# Nanobody mutations against a DUF59 domain-containing protein

The target was a DUF59 domain-containing protein from Actinomycetes, and the sequence used may represent just one domain of it.

Target sequence: MPSVDLDEQKALDVALGGLVLRELSEDDGVAHLTIEIGRSGLPCVTVTSGTRPLMLPSDELLEAACRLADAHERAGTGLTGAAYRFEKQPSGRWSMAGDFTYAG

Starting nanobody (VHH): DVQLVESGGGLVQPGGSLRLSCAASESIAGIEFMAWYRQGPGEQRELVAVIMSSGNAFYADSVKGRFTISRDNAKNMVYLLMSNLRPEDTAVYYCNRFSKEPWGQGTQVTVSS

Predicted structure:
Amino acid sequence: MPSVDLDEQKALDVALGGLVLRELSEDDGVAHLTIEIGRSGLPCVTVTSGTRPLMLPSDELLEAACRLADAHERAGTGLTGAAYRFEKQPSGRWSMAGDFTYAG
Amino acid sequence: DVQLVESGGGLVQPGGSLRLSCAASESIAGIEFMAWYRQGPGEQRELVAVIMSSGNAFYADSVKGRFTISRDNAKNMVYLLMSNLRPEDTAVYYCNRFSKEPWGQGTQVTVSS
């Protein structure tokens, strides 16, 4: 099965997560990043948080989404979507979990 | 900083074709993203197409199937081949390294019968 190199995928995840977290307010405890990837289409990026139901993605976030799409295109994985959930832990640190969707 | 100069715009009838060129002042071989944007009258600048250093290209839905972005690293050129042009494609077109200052003058494309 085709896959993106593990170190590359981790770097992509960390970059995406960092860009989302830097935009959150101190009162946020949850956020979601959704990236939709069509054939040859620009990624459609949506960010929501507990305090802001719709955030316009920054240019840096769109860049990172394009890197994700490019890596999966190069590897031939058929990625069609990525959903990241962010949750503030009792310690004050943030956790991130990703869920990926593939074609067919 | 890389200087980018757009050219190739003009007046064209609906259904026509144009090729836009973007000349870079120095090597683009190591530049991860090259992109075309456009800005219509009274509108915000929007991303139209991106080409990665890998050669993979991504397009806004409004131009998919009609526009092709390409890069020639040896000539330090980026191109946008536009076919089946529509009046709504009328805009000033800009080449950029993914929304980085400074922006060039752009090249005007006008699609009108």

Numbering is sequential along each chain and follows no antibody scheme. Every structure and outcome here was predicted by computer, and none was verified in the laboratory.

The site on the target had a helical part, formed by Asp59, Leu62, Glu63, Cys66, Arg67, Ala69, Asp70, Glu73 and Arg74, and a loop running from Arg39 to Leu42. The starting nanobody met the helical part with all three CDRs, and the loop with CDR2 and framework residues. Each candidate carried one new nanobody mutation and was compared with the current lead, initially the starting design.

## S54W

Ser54 in CDR2 hydrogen-bonded to the target's Asp70 and lay against Arg74. With tryptophan in its place, predicted affinity fell sharply. Trp54 still made a hydrogen bond to Asp70 and touched both target residues, so the contacts did not explain the loss. A bulky indole may simply be hard to accommodate between these charged side chains.

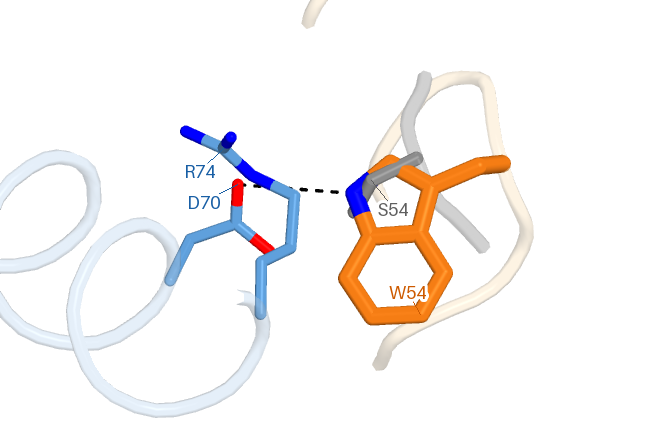
S54W beside target Asp70 and Arg74, with the old side chain gray, the new one orange and target residues blue. Only one of the repeated predictions is pictured each time, with dashes for its possible hydrogen bonds; the text counts only contacts that most of the models share.

## F58Y

Phe58 in CDR2 spanned both parts of the site, touching the target's Ser40, Gly41, Leu42, Ala69 and Asp70. Tyrosine here was disfavored by the calculation. It gained a hydrogen bond to Asp70 but lost Ala69, and the nanobody's Asn56 left the target's Glu73. The bond probably did not repay the cost of moving a hydroxyl out of water and disturbing the fit.

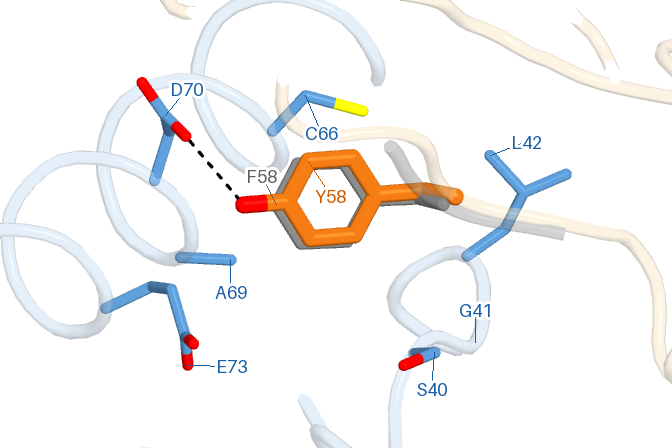
F58Y with the target's Ser40 to Leu42 loop, Ala69 and Asp70.

## F58L

This candidate exchanged the same ring, which bridged the target's loop and helix, for leucine. It came out behind in the prediction. Leu58 kept the loop contacts and touched the target's Cys66, but no longer reached Ala69 or Asp70. The nanobody's Ser54 and Asn56 also lost touch with target Arg74 and Glu73, respectively. Hydrophobicity alone was apparently not enough without the ring's length and flat shape.

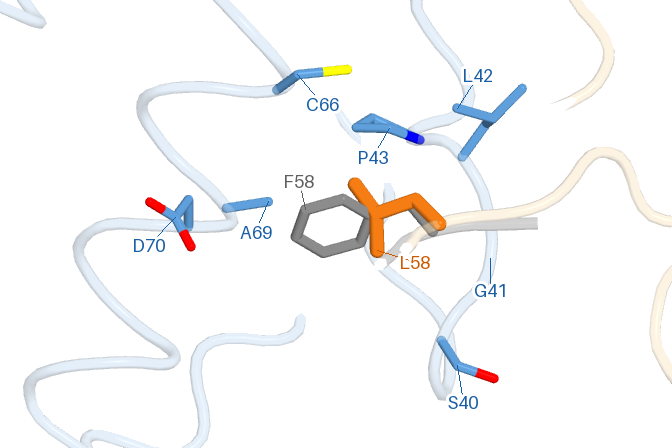
F58L among target Ser40 to Pro43, Cys66, Ala69 and Asp70.

## F98L

Phe98 in CDR3 rested on the target's Leu62 and Glu63. Changing it to leucine left predicted affinity about level, and the lead was retained. Leu98 touched only Glu63. Elsewhere, the nanobody's Phe33, Met52 and Phe58 picked up the target's Cys66, while CDR2 lost some contact with target Asp70, Glu73 and Arg74. Gains and losses may have balanced, and an aromatic ring seemed dispensable here.

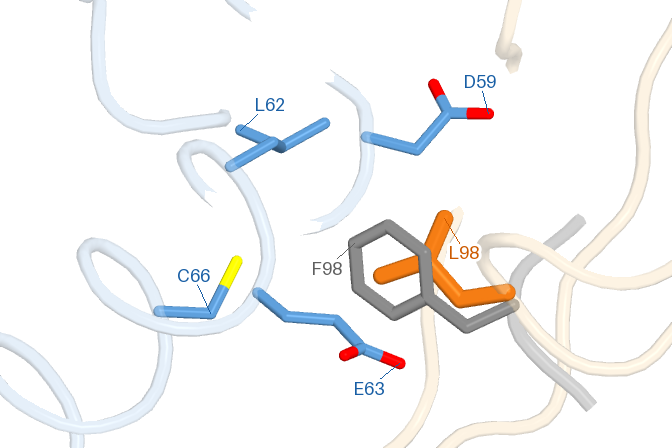
F98L near target Asp59, Leu62, Glu63 and Cys66.

## N56L

Asn56 in CDR2 hydrogen-bonded to the target's Asp70 and touched Glu73. Leucine at this position was computed to be strongly unfavorable. The complex could not be modelled reliably, so no new contacts could be assigned. Leucine is close to asparagine in size but cannot donate a side-chain hydrogen bond, which probably made it a poor neighbor for these carboxylates.

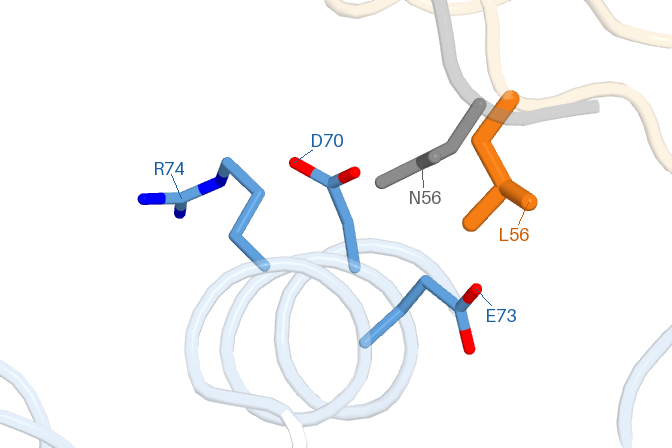
N56L with target Asp70, Glu73 and Arg74.

## F98M

Methionine was next to replace Phe98, the CDR3 ring lying on the target's Leu62 and Glu63. The calculation favored it, and this candidate became the current lead. Met98 held both contacts, whereas leucine had given up Leu62. A flexible, unbranched chain may have fitted this surface more easily than a rigid ring. The nanobody's Phe33 also gained the target's Cys66, but that had happened in disfavored candidates too.

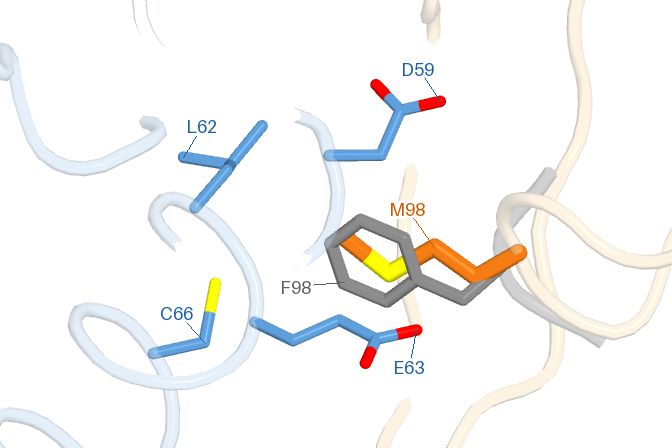
F98M near target Asp59, Leu62, Glu63 and Cys66.

## F33Y

In the lead carrying F98M, Phe33 of CDR1 lay across the target's Glu63, Cys66 and Arg67. Predicted affinity fell when it became tyrosine. Tyr33 kept Glu63 and Cys66 but lost Arg67, and the nanobody's Glu32 came close to the target's Asp70. The hydroxyl may have displaced the ring, at the price of lost packing and some repulsion between the acids.

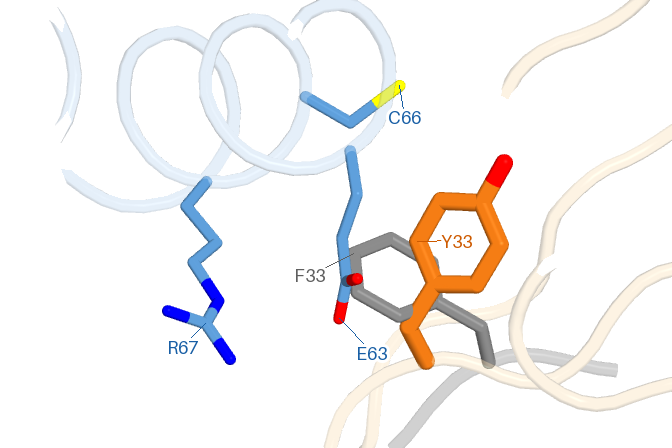
F33Y against target Glu63, Cys66 and Arg67.

## F58Y again

Tyrosine was retried at nanobody position 58, where phenylalanine now touched the target's Gly41, Leu42, Cys66 and Ala69. This candidate came out far behind in the prediction. Tyr58 again hydrogen-bonded to Asp70, while losing Cys66 and Ala69, and the nanobody's Met52 parted from the target's Arg67. The repeat suggested that nonpolar contact with the helix was worth more here than an extra polar bond.

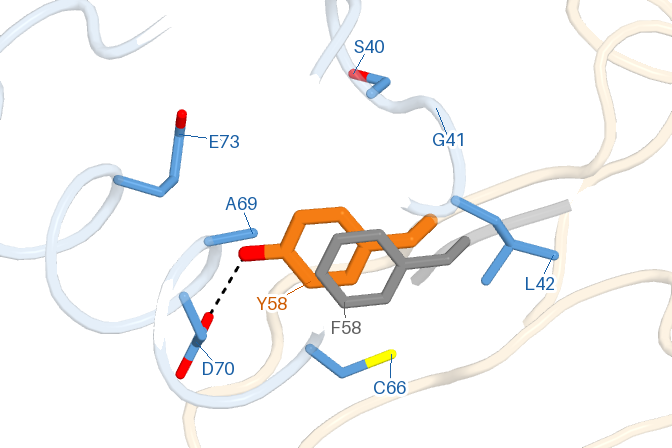
F58Y with target Ser40 to Leu42, Cys66, Ala69 and Asp70.

## S99F

Ser99 in CDR3 sat against the target's Asp59 and hydrogen-bonded to it. The calculation strongly disfavored phenylalanine in its place. Phe99 still touched Asp59, but the hydrogen bond was gone. Putting a large nonpolar ring where a carboxylate had had a hydroxyl partner was the likely cost.

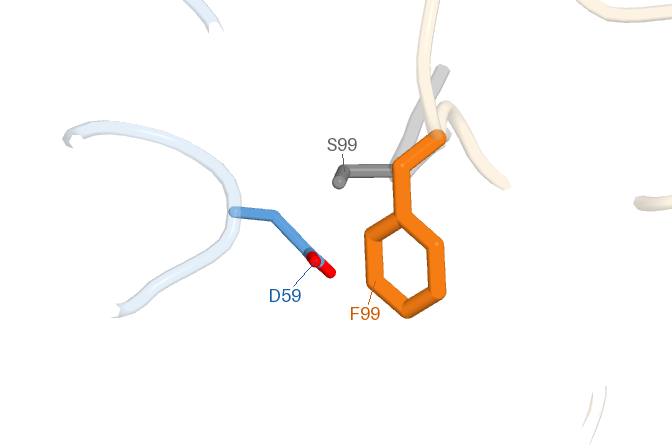
S99F beside target Asp59.

## F33M

Methionine replaced Phe33, the CDR1 residue covering the target's Glu63, Cys66 and Arg67. The prediction placed this candidate about even with the current lead, and it was not carried forward. Met33 lost Cys66, and the nanobody's Met52 lost the target's Arg67. However, Met33 itself still reached both Glu63 and Arg67, which may have mattered more than having a ring.

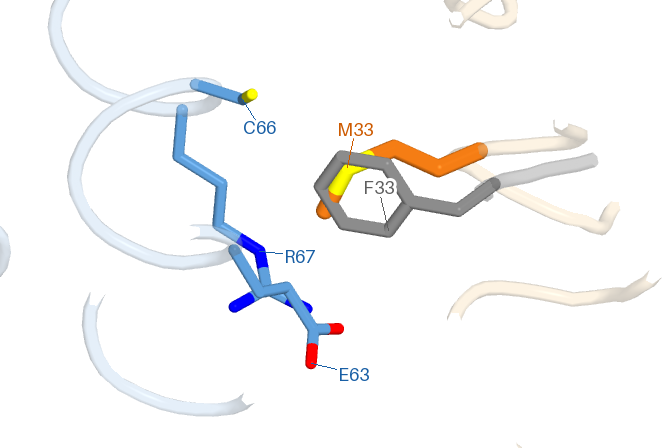
F33M against target Glu63, Cys66 and Arg67.

## F33W

The same Phe33, on the target's Glu63, Cys66 and Arg67, was then enlarged to tryptophan. Predicted affinity fell a long way. Trp33 touched Leu62, Glu63 and Cys66, but, like tyrosine before it, let go of Arg67. The larger ring apparently settled toward Leu62, and that contact did not compensate.

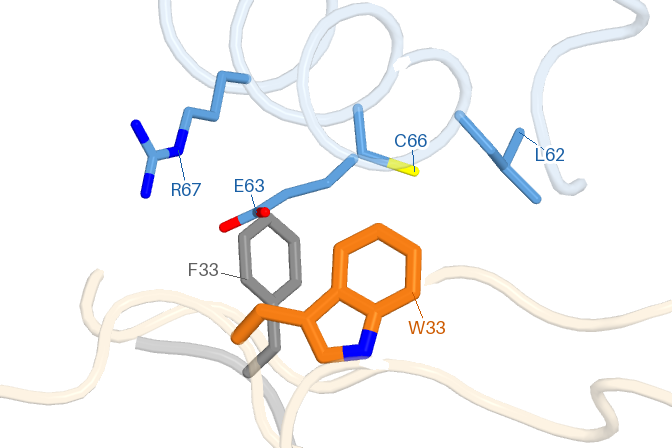
F33W with target Leu62, Glu63, Cys66 and Arg67.

## A57T

Ala57 in CDR2 only grazed the target's Ser40. Threonine was computed to be roughly neutral, so the lead stayed as it was. Thr57 was just as marginal to the interface, although the neighboring Phe58 gained the target's Pro43. This side chain probably lay too far from the target to matter much.

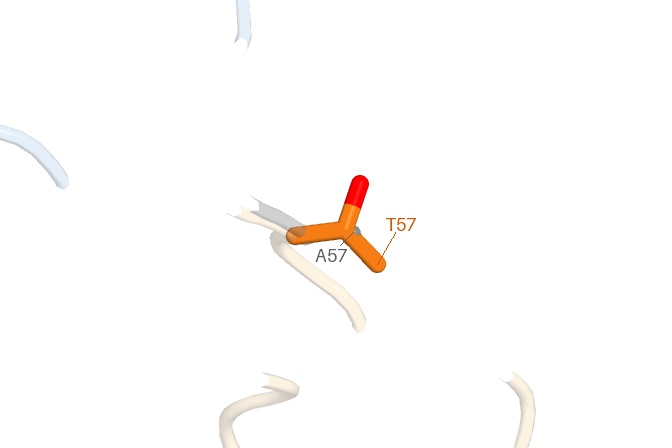
A57T, with no target residue near enough to be drawn.

## F58I

Isoleucine took the place of the nanobody's Phe58, which contacted the target's Gly41, Leu42, Cys66 and Ala69. The change was computed to be highly unfavorable, and no dependable binding arrangement emerged. Isoleucine branches next to the backbone and is shorter than phenylalanine, so it plausibly could not fill the space between loop and helix.

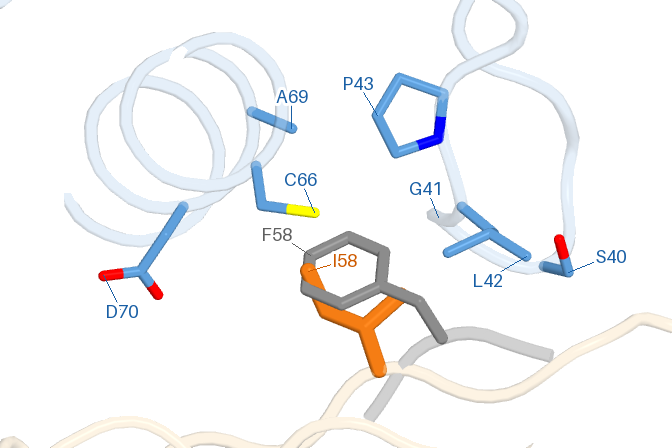
F58I among target Ser40 to Pro43, Cys66, Ala69 and Asp70.

## F58V

Valine was also tried in place of Phe58, with its contacts to the target's Gly41, Leu42, Cys66 and Ala69. It came out far behind in the prediction, and the nanobody's placement was again uncertain. Together with the leucine and isoleucine candidates, this suggested that shorter aliphatic chains could not stand in for the ring, especially when branched at the β-carbon.

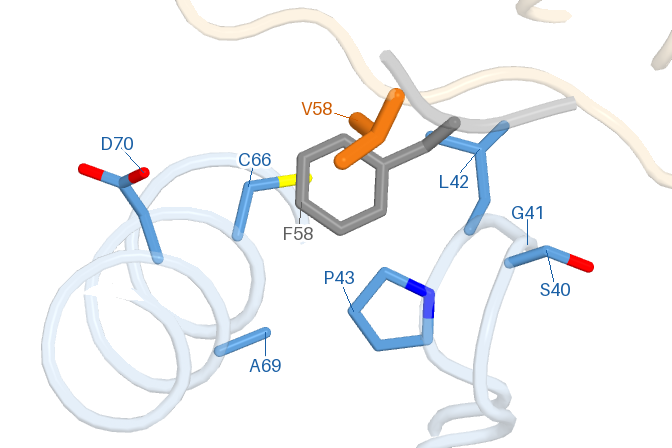
F58V among target Ser40 to Pro43, Cys66, Ala69 and Asp70.

## M52A

Met52 in CDR2 stretched over the target's Cys66, Arg67 and Asp70. When it was trimmed to alanine, predicted affinity rose, and the new lead carried M52A+F98M. Ala52 touched only Asp70, and the nanobody's Glu32 drew near the like-charged Glu63 of the target, so the contacts offered no clear reason for the gain. Removing a long chain may have relieved crowding, or avoided the cost of immobilizing it.

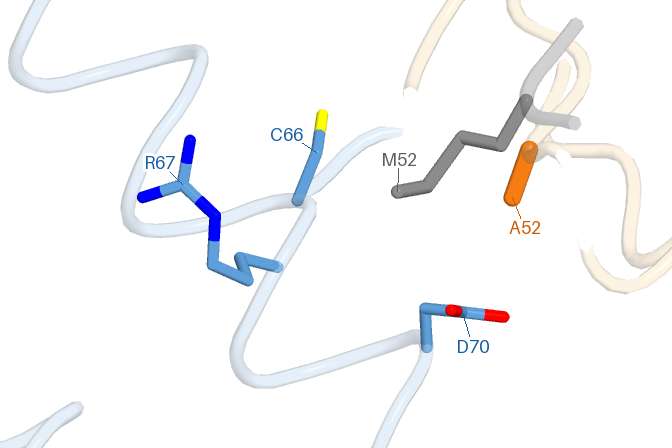
M52A facing target Cys66, Arg67 and Asp70.

## N56S

In the new lead, the nanobody's Asn56 still hydrogen-bonded to the target's Asp70 and touched Glu73. Serine was disfavored by the calculation. Ser56 kept the hydrogen bond but fell short of Glu73. In CDR3, Ser99 switched its bond to the backbone of target Asp59, and Lys100 lost a salt bridge to target Glu63. With the leucine result, this implied that the position needed both polarity and asparagine's reach.

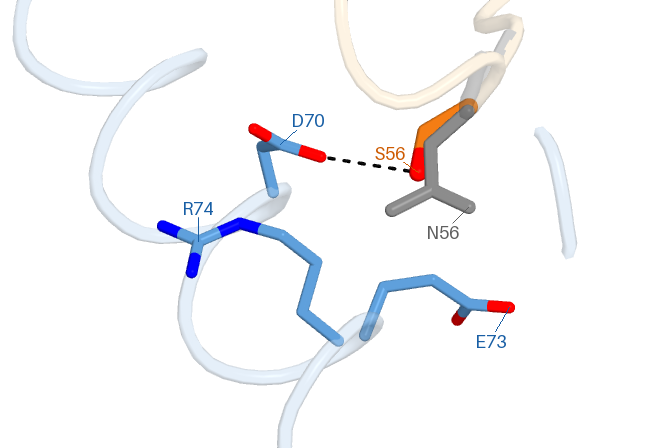
N56S with target Asp70, Glu73 and Arg74.

## F33Y again

Tyrosine was retried at nanobody position 33, now alongside Ala52, with Phe33 still covering the target's Glu63, Cys66 and Arg67. Predicted affinity fell steeply. This time Tyr33 kept Arg67 and hydrogen-bonded to Asp70, but left Glu63 and Cys66. The nanobody's Ala52 lost the target's Asp70, and its Lys100 lost the salt bridge to Glu63. In neither background did tyrosine span Glu63 and Arg67 together, a likely reason for both results.

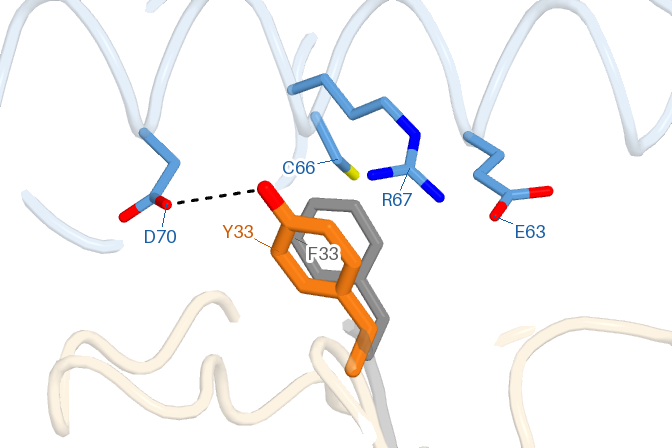
F33Y with target Glu63, Cys66, Arg67 and Asp70.

## F33T

Threonine replaced the nanobody's Phe33, removing the ring that lay on the target's Glu63, Cys66 and Arg67. The calculation strongly disfavored this candidate and gave no trustworthy model of the complex. A short polar side chain presumably could not cover the stretch of helix that phenylalanine and methionine had spanned.

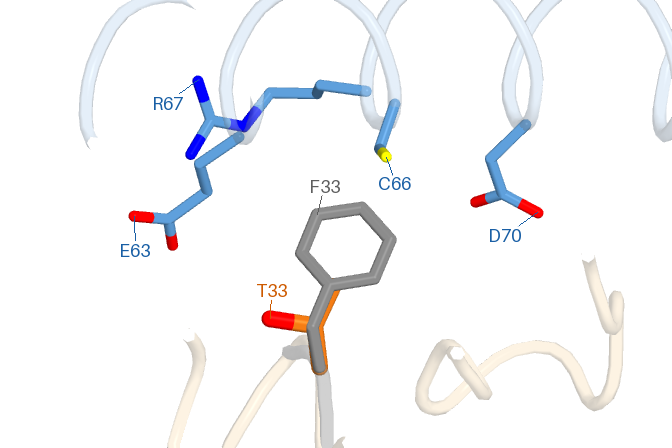
F33T laid onto the lead's pose, with target Glu63, Cys66, Arg67 and Asp70.

## The final design

The best design overall was M52A+F98M. It came out far ahead of the starting nanobody in the prediction, and its interface was modelled with confidence.

Final sequence: DVQLVESGGGLVQPGGSLRLSCAASESIAGIEFMAWYRQGPGEQRELVAVIASSGNAFYADSVKGRFTISRDNAKNMVYLLMSNLRPEDTAVYYCNRMSKEPWGQGTQVTVSS

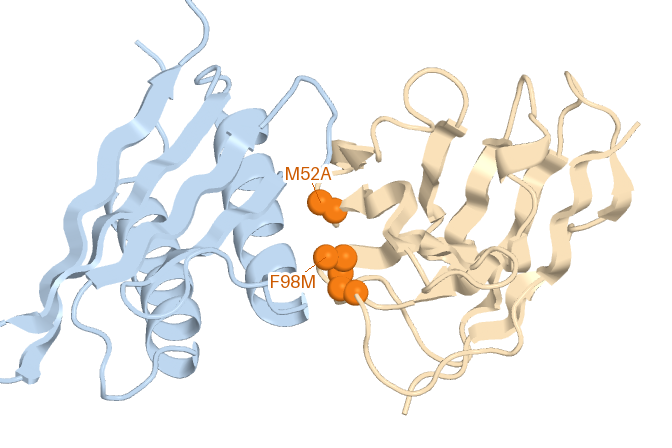
The whole final complex, with the target pale blue, the nanobody pale orange and the M52A+F98M side chains as orange spheres.

## What this target wants from a binder

The predictions favored phenylalanine at nanobody position 58, bridging the target's Gly41 and Leu42 to Ala69 on the helix. Every replacement tried there was disfavored. Position 33 did best with a medium-sized nonpolar side chain that reached both Glu63 and Arg67 of the target, either phenylalanine or methionine.

Opposite the target's acids, the predictions favored compact hydrogen-bond donors: Ser54 and Asn56 for Asp70, and Ser99 for Asp59. They also preferred a small alanine at nanobody position 52 and a flexible methionine at 98. The latter touched only the target's Glu63 in the final model, so its earlier contact with Leu62 may not have been essential. Position 57 tolerated threonine without benefit.

Other modelled contacts were never tested by mutation. The nanobody's Glu32 and Lys100 formed salt bridges with target Arg67 and Glu63, respectively. The target's loop was held by the nanobody's Leu47 and Val50 against Leu42, by backbone bonds from its Tyr59 to Ser40 and Leu42, and by its Lys64 bonding to the Arg39 backbone.

The predictions argued against large or nonpolar replacements for the donors at nanobody positions 54, 56 and 99, against shortening 56 or 58, and against tryptophan or threonine at 33. They also disfavored tyrosine at 33 and 58, even when it added a hydrogen bond to the target's Asp70.